# Fitting a nanobody to an RNase H1 N-terminal domain protein

How does a binder cover greasy side chains when charged ones lie right beside them? That is the problem posed by this site on the ribonuclease H1 N-terminal domain-containing protein from Boletus edulis BED1. Nonpolar surfaces favor burial, while charges and backbone groups need partners to replace the water they lose.

Target sequence: MPVVTAPPVPTLLDSPVTTVKVNGQTIYRKTYKGTDFDVPKEDSEGPFYVITKGYRIGIIDNWGVASDAVTGVSGAVFCKVDTMEAALAKMLRAIDSKAAKVLEKK

Starting nanobody: QVQLVESGGGLVQPGGSLRLSCAASRSLKNALEYGWYRQAPGKERESVASHIFLGPIEYADSVKGRFTISRDNAKNTVYLQMNSLKPEDTAVYYCTTQLGLVLGESWGQGTQVTVSS

In silico complex, binder last:
């Protein structure tokens, strides 16, 4: 295997992938600057729902799953984008600005 | 995983041009990283050109202005256009990509570029 003299690699690409179960579904997660967020499967082609405030935060490629994170919660913030790059831009910007927040049921 | 197959290497005279291709076995539409590295005999591997999502394309100083990385999503192919080639560009060139956040970086087997009179 070649020895890699790494260029600066964004912390996100190096962070470990974790899995969690939510209502029997396996969800992938990554950590950026101490904030965990959902990520879609490796070969997802979107569309991507970016949830920056909701019962879960992250990038979800299924509306049924995404709607569970935002339905019935006051102050939910989410949008739909067409590319993973756009989704990550929005998610990481929200984390960088401390606007990303997991909300609780009332 | 994605499989990467490089092509387009060969023997070329100084001042010449080559275009390397890297064909991917899966869609590159949402790839988060793609790049080219090279390794000359007896030297450490070095990054030549790379693009990591949300960042600019970066080139090694030794190739800036002469090499151009690009991607064709319709063909699932990453390219390295190499102009004004010099003998010191002689190396095996490897392409890399990372498709998403779940799996790691994938590497091709490499293609030899030789710049000689």
């Amino acid at each position: 295997m070649p020895v890699v003299t790494a260029p600066p690699v964004p912390t996100l690409l190096d962070s470990p992938v974790t899995t969690v179960k939510v209502n029997g579904q396996t969800i992938y997660r990554k950590t950026y600057k101490g904030t965990d967020f959902d990520v879609p499967k490796e070969d997802s082609e979107g569309p991507f729902y970016v949830i920056t405030k909701g019962y879960r935060i992250g990038i979800i490629d299924n509306w049924g799953v995404a709607s569970d994170a935002v339905t019935g919660v006051s102050g939910a913030v989410f949008c739909k984008v067409d590319t993973m790059e756009a989704a990550l831009a929005k998610m990481l910007r929200a984390i960088d600005s401390k606007a990303a927040k997991v909300l609780e049921k009332k | 995983q994605v499989q990467l197959v490089e092509s387009g290497g060969g023997l070329v005279q100084p001042g010449g041009s080559l275009r390397l291709s890297c064909a991917a076995s899966r869609s590159l539409k949402n790839a988060l990283e793609y790049g080219w590295y090279r390794q000359a005999p007896g030297k450490e591997r070095e990054s030549v050109a790379s693009h990591i999502f949300l960042g600019p394309i970066e080139y090694a100083d030794s190739v800036k202005g002469r090499f151009t990385i690009s991607r064709d999503n319709a063909k699932n192919t990453v390219y390295l256009q190499m102009n004004s080639l010099k003998p010191e560009d002689t190396a095996v060139y490897y392409c890399t990509t990372q498709l998403g956040l779940v799996l790691g970086e994938s590497w091709g087997q490499g293609t030899q570029v030789t710049v000689s009179s």

The target's helices present V9, P10, L13, M84 and L88 alongside the acids D14 and E85, and a nearby loop carries E42, D43 and E45. Numbering is sequential along each chain, not by an antibody scheme. All structures and outcomes here are computed, not measured. Each round edits the best design so far and is compared with it.

## CDR3 and CDR1 contacts

Round 1. Does L101N, in CDR3, gain or lose predicted affinity?

Prediction: It loses affinity. The leucine lies against target L12, K30, V39 and L88, with a backbone hydrogen bond to K30. With asparagine, the nanobody cannot be placed reliably. A polar amide probably suits this largely nonpolar pocket poorly.

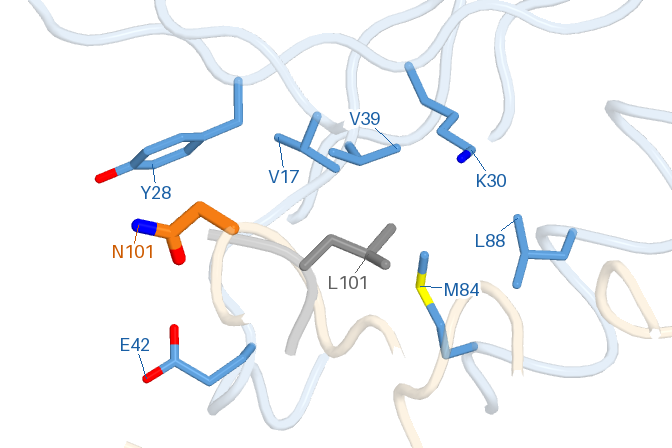
L101N near target K30, V39 and L88, with the old side chain gray, the new one orange and target residues blue. In every panel, a dashed line is a polar contact in that particular model; the discussion ignores those that don't recur across predictions.

Round 2. Consider N30Y, in CDR1. Does it raise, lower or preserve modelled binding?

Prediction: It lowers it sharply. The asparagine hydrogen-bonds to the backbone of target S44 and M84 while resting against F48 and M84. The variant has no dependable pose, suggesting that a bulky ring cannot replace the compact amide.

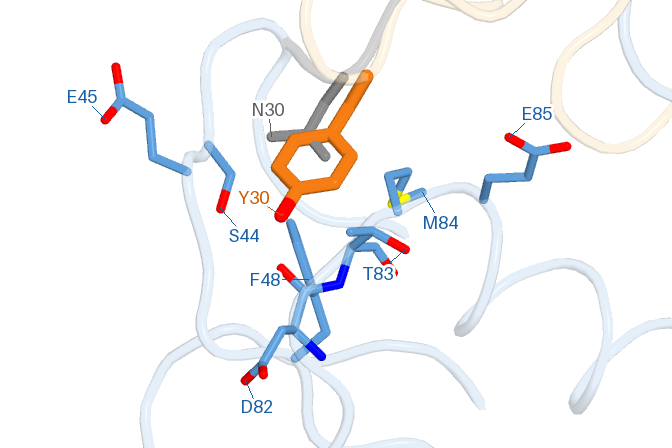
N30Y laid onto the earlier pose, near target S44, F48 and M84.

Round 3. In your opinion, does L103R, in CDR3, push predicted affinity up or down?

Prediction: Up. Both residues touch target E42 and bond to it through the backbone. Elsewhere, binder F53 gains contact with target V9, and binder L54 with E85. Arginine may suit the acidic surroundings, but it forms no salt bridge, so the local contacts leave the gain unexplained. L103R is carried forward.

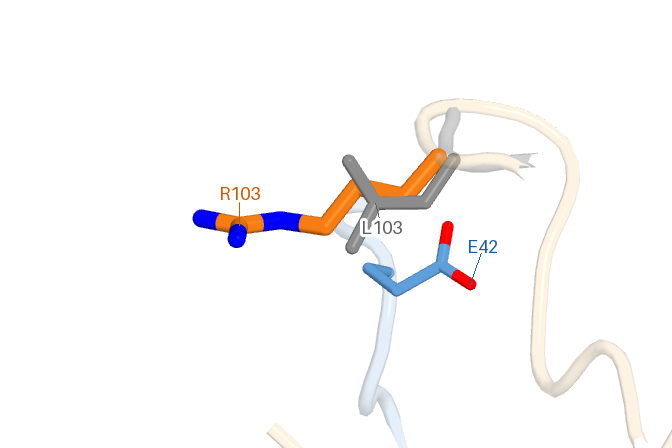
L103R beside target E42.

## CDR2 and the edges of the interface

Round 4. Is G55P, in CDR2, expected to gain or lose affinity?

Prediction: It loses a great deal. Neither residue keeps in contact with the target. However, binder L54 loses its backbone bond to target E85, and binder F53 leaves V9 and L13 for L92. New contacts from binder Y37 and L101 do not compensate. Proline probably restricts a turn that positions its neighbors.

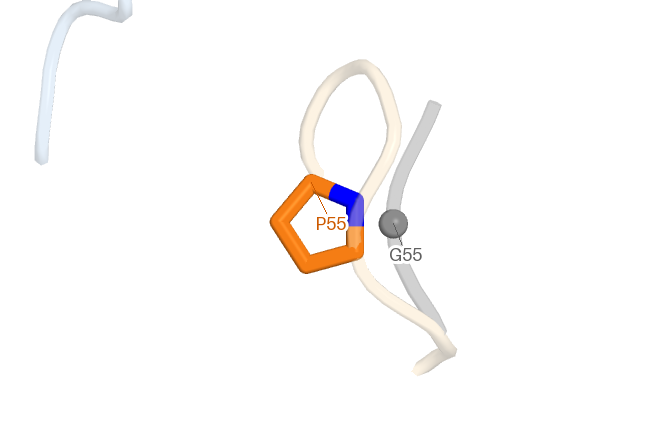
G55P, with the old binder laid onto the new pose and no target residue close enough to draw.

Round 5. Take K29Y, in CDR1. Does modelled binding rise, fall or hold?

Prediction: It falls. The lysine only grazes target D82, the tyrosine finds no lasting partner, and the nanobody docks differently. Losing a positive charge near an acidic surface may matter, though so faint a contact settles little.

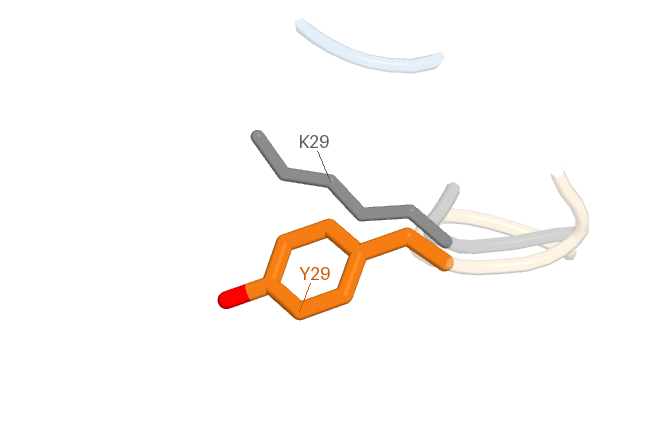
K29Y, with the old binder laid onto the new pose and no target residue within drawing range.

Round 6. Which way would you expect L54P, in CDR2, to move affinity?

Prediction: Far down. The leucine touches target V9, E85 and A89 and makes a backbone bond to E85. Proline yields no trustworthy pose. It shortens the nonpolar reach, removes the backbone NH and constrains the loop, any of which could contribute.

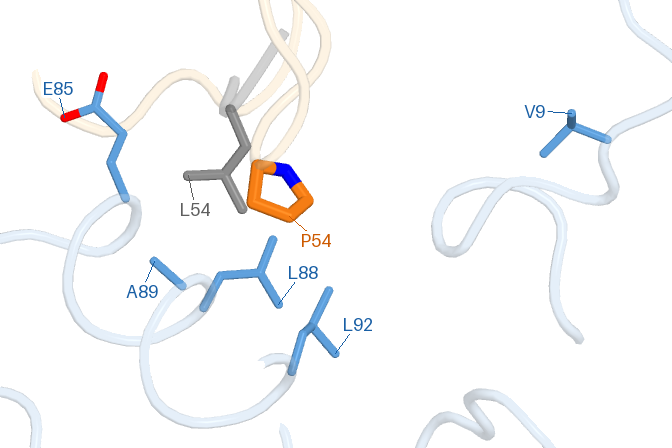
L54P near target V9, E85 and A89.

Round 7. Does L99A, in CDR3, gain or lose computed affinity?

Prediction: It loses heavily. The leucine just brushes target E42, yet with alanine the binding position becomes uncertain. That light contact does not explain the loss; leucine may help support the shape of CDR3.

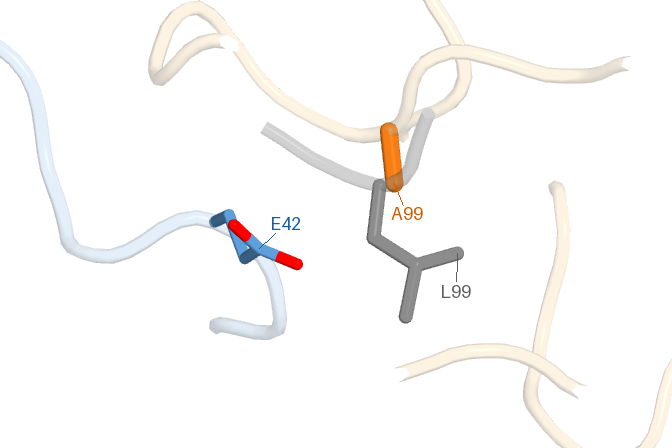
L99A beside target E42.

Round 8. Consider G104I, also in CDR3. What happens to predicted binding?

Prediction: It drops steeply. The glycine has no persistent target contact, and the isoleucine variant has no reliable pose. The loop may need glycine's flexibility or small size just beyond the stretch that holds target E42.

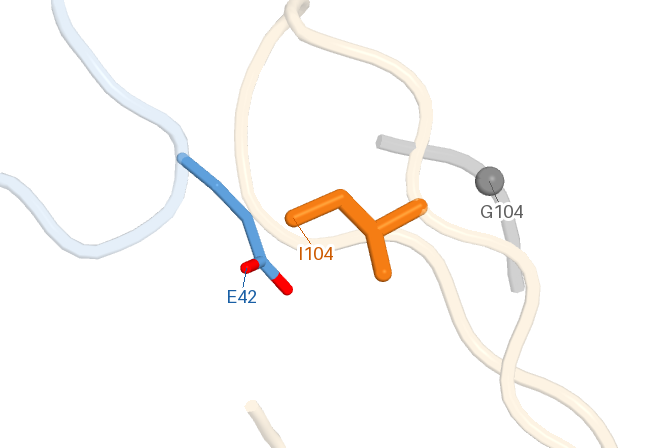
G104I near target E42.

## Around the target's acidic residues

Round 9. Would you say E33R, in CDR1, sends predicted affinity up or down?

Prediction: Up. The glutamate has no regular partner, whereas arginine rests against target L13 and forms a salt bridge with D14. Its long stem and charged tip appear to suit this border between nonpolar and acidic surface. Binder L101 also gains contact with target M84, although binder L54 loses its backbone bond to E85. E33R is carried forward with L103R.

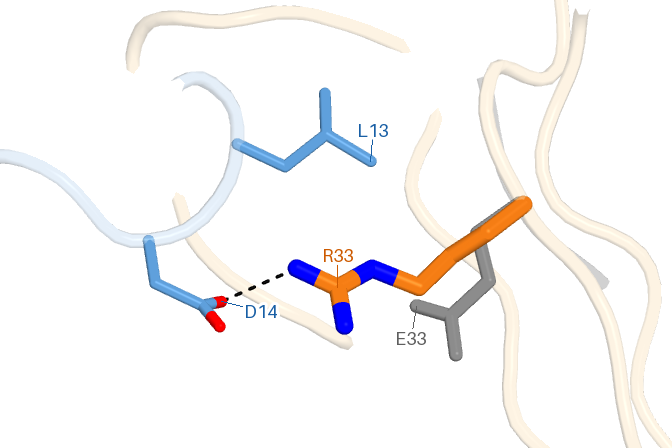
E33R beside target L13 and D14.

Round 10. Does N30I, in CDR1, gain or lose modelled affinity?

Prediction: It loses affinity. Isoleucine gives up asparagine's contacts with target F48 and M84, including the hydrogen bond, and only skims D43 and S44. Binder G100 and V102 lose their backbone bonds to target E42, and binder F53 leaves L13. As with tyrosine, the missing amide is a likely cause.

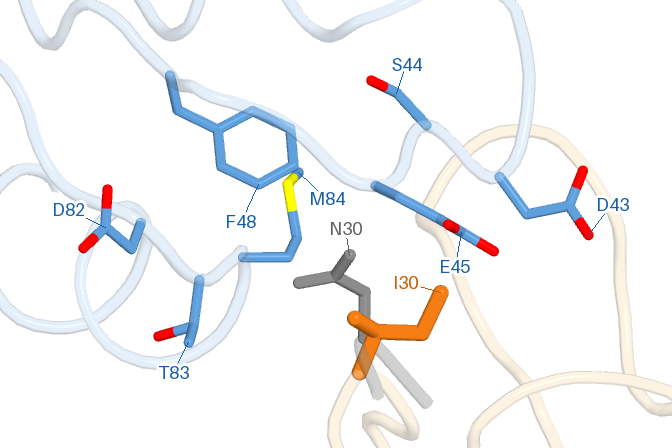
N30I among target D43, S44, F48 and M84.

Round 11. Consider G100S, in CDR3. Does it raise, lower or preserve predicted binding?

Prediction: It roughly preserves it. Serine touches target E42 but lacks glycine's backbone bond to it. Binder V102 and R103 lose theirs too, and binder R26 loses its salt bridge to target D43. A new salt bridge between R103 and E42 may offset these losses. The edit is not kept.

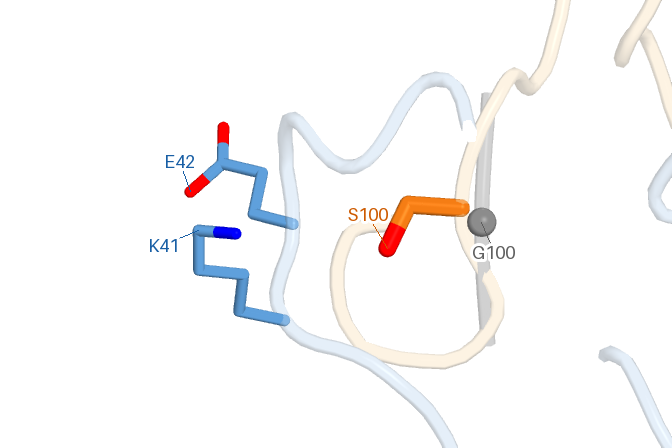
G100S beside target K41 and E42.

Round 12. What is your view of L99E, in CDR3: predicted affinity up or down?

Prediction: Down. Leucine's light touch on target E42 gives way to a negative charge close to that acid. Binder Q98 gains a hydrogen bond to the backbone of target L13, apparently without making up the loss. Repulsion is plausible, but alanine also fares poorly, so losing leucine itself may matter.

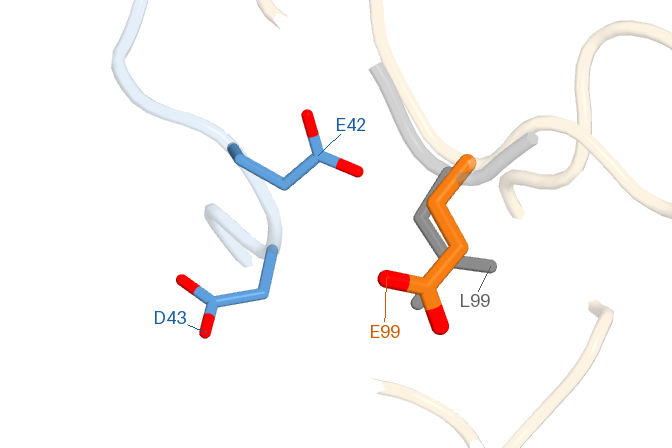
L99E near target E42 and D43.

Round 13. Is S27G, in CDR1, expected to gain or lose affinity?

Prediction: Neither; affinity is about the same. Both residues merely graze target E45, suggesting that the hydroxyl contributes little. Binder Q1 gains a backbone bond to target D43, binder L101 trades target L12 for F37, and binder F53 loses L13. Serine stays.

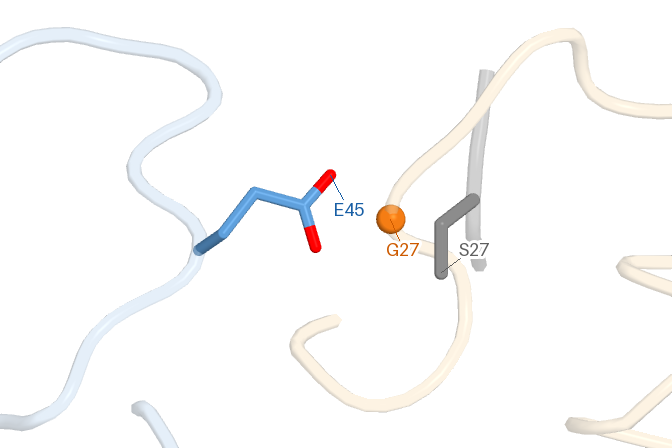
S27G beside target E45.

Round 14. Take G100V, in CDR3. Does computed binding rise, fall or hold?

Prediction: It falls a long way. Glycine's backbone bond to target E42 is replaced by one to K30, valine meets V39, and the pose shifts. Binder R26 loses its salt bridge, and binder N30 loses target F48 and its bond to M84, while binder K29 and N30 find E45 and E42. This position seems to have room for serine but not for a branched side chain.

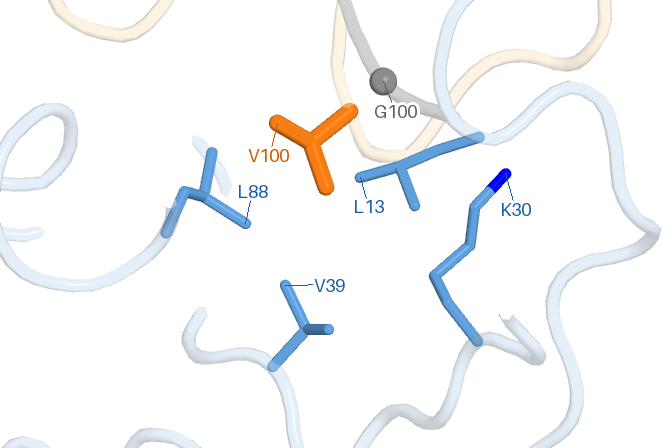
G100V near target K30, V39 and L88, with the old binder laid onto the new pose.

## The helical face and the E42 loop

Round 15. In your opinion, does F53I, in CDR2, push predicted affinity up or down?

Prediction: Up. Phenylalanine touches target V9, L13, E85 and L88, while isoleucine keeps only E85. Next door, binder L54 regains its backbone bond to E85 and reaches L88, which binder L32 lets go. The smaller residue may allow CDR2 to seat better against the helix. F53I is carried forward.

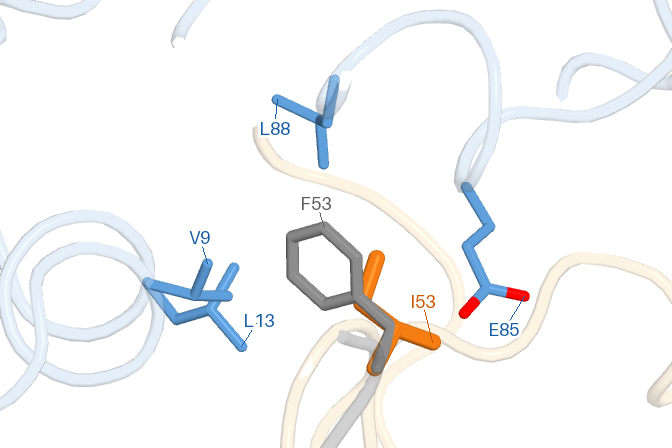
F53I near target V9, L13, E85 and L88.

Round 16. Does R103L, restoring the original CDR3 residue, gain or lose modelled affinity?

Prediction: Neither; affinity is essentially conserved. Leucine keeps arginine's contact and backbone bond with target E42. The advantage from round 3 is not evident now that E33R and F53I are present. Arginine is retained.

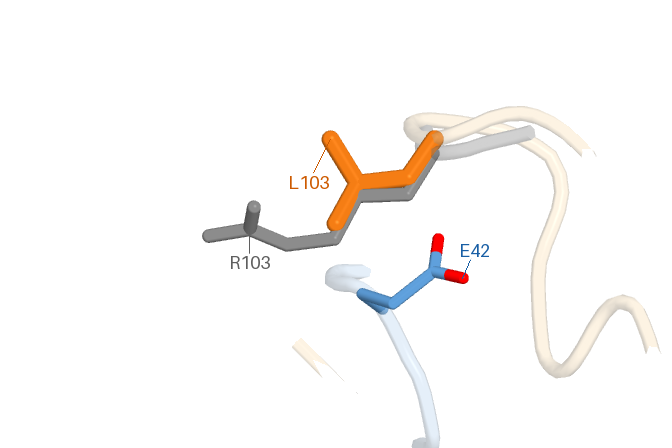
R103L beside target E42.

Round 17. Consider L101V, in CDR3. Does it raise, lower or preserve predicted binding?

Prediction: It lowers it. Leucine spans target K30, V39, M84 and L88. Valine touches V39 and makes a backbone bond to K30, but no longer reaches M84 or L88. Together with the asparagine result, this suggests that the pocket needs both length and nonpolar character.

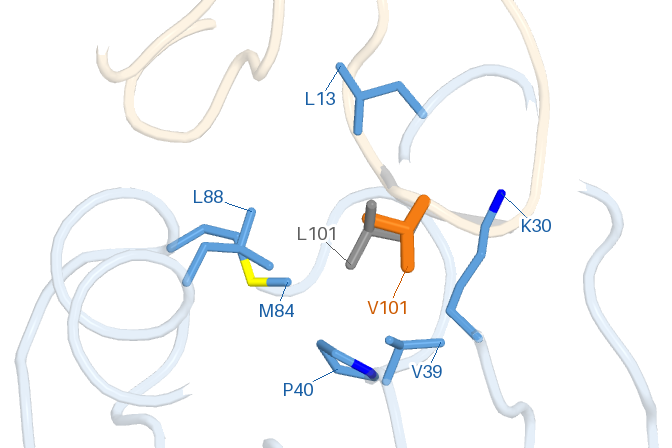
L101V among target K30, V39, M84 and L88.

Round 18. Which way would you expect L32K, in CDR1, to move affinity?

Prediction: Sharply down. Lysine keeps leucine's contacts with target L13 and M84 and adds L88, probably at the cost of burying a charge among nonpolar groups. Binder N30 also loses target F48, binder L54 its bond to E85, and binder L101 its contact with K30.

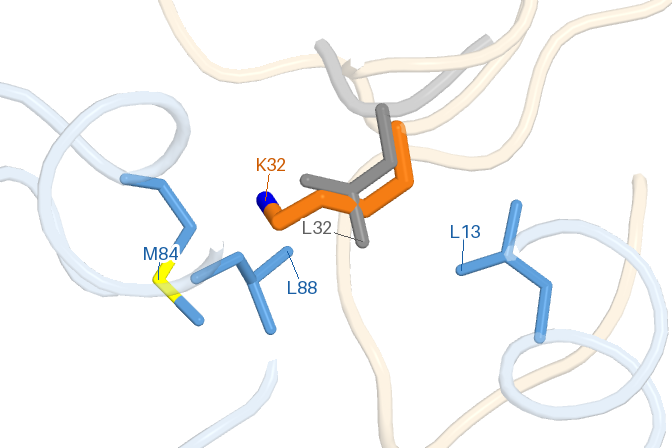
L32K among target L13, M84 and L88.

Round 19. Does R103N, in CDR3, gain or lose computed affinity?

Prediction: Neither, to any clear degree. Asparagine touches target E42 and keeps the backbone bond, as arginine and leucine do. The main chain appears to do most of the work here. Arginine stays.

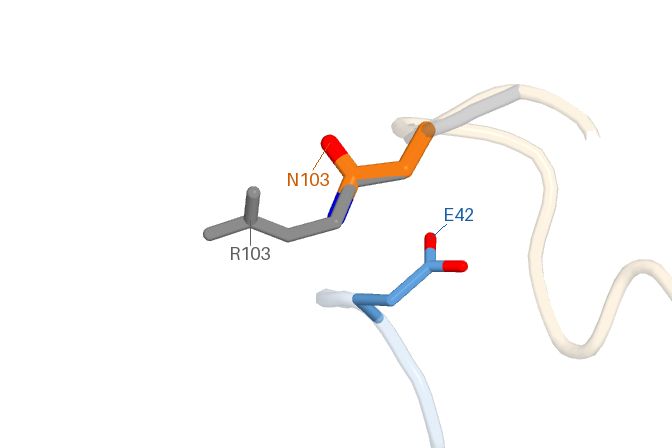
R103N beside target E42.

## What this target wants

The best design overall comes from round 15 and carries E33R/F53I/L103R. It is predicted to bind far better than the starting nanobody, with a confidently modelled interface.

Final nanobody: QVQLVESGGGLVQPGGSLRLSCAASRSLKNALRYGWYRQAPGKERESVASHIILGPIEYADSVKGRFTISRDNAKNTVYLQMNSLKPEDTAVYYCTTQLGLVRGESWGQGTQVTVSS

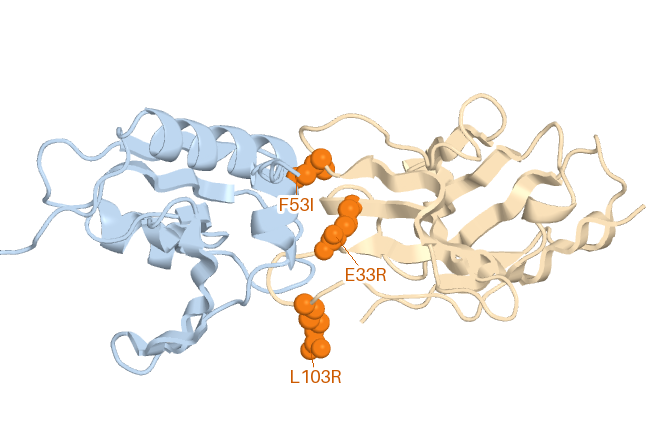
The final complex, with the target pale blue, the binder pale orange and the side chains changed by E33R/F53I/L103R as orange spheres.

On the nonpolar surface, the predictions favor leucine at binder positions 32, 54 and 101, together covering target V9, L13, V39, M84 and L88. At binder position 53 they prefer isoleucine to phenylalanine, even though it touches less.

At the polar rim, they favor arginine at binder position 33, reaching target D14, and asparagine at 30, bonding to the backbone of target M84. Binder R26 pairs with target D43, though that position is untested. Binder G100, V102 and R103 hold target E42 through backbone bonds. Position 100 should stay small, while 103 accepts arginine, leucine or asparagine in the final design.

The predictions also favor keeping binder K29, G55, L99 and G104, despite their limited direct contact. They argue against proline at binder positions 54 and 55, lysine at 32, a shorter or polar residue at 101, tyrosine or isoleucine at 30, and an acid at 99 beside target E42.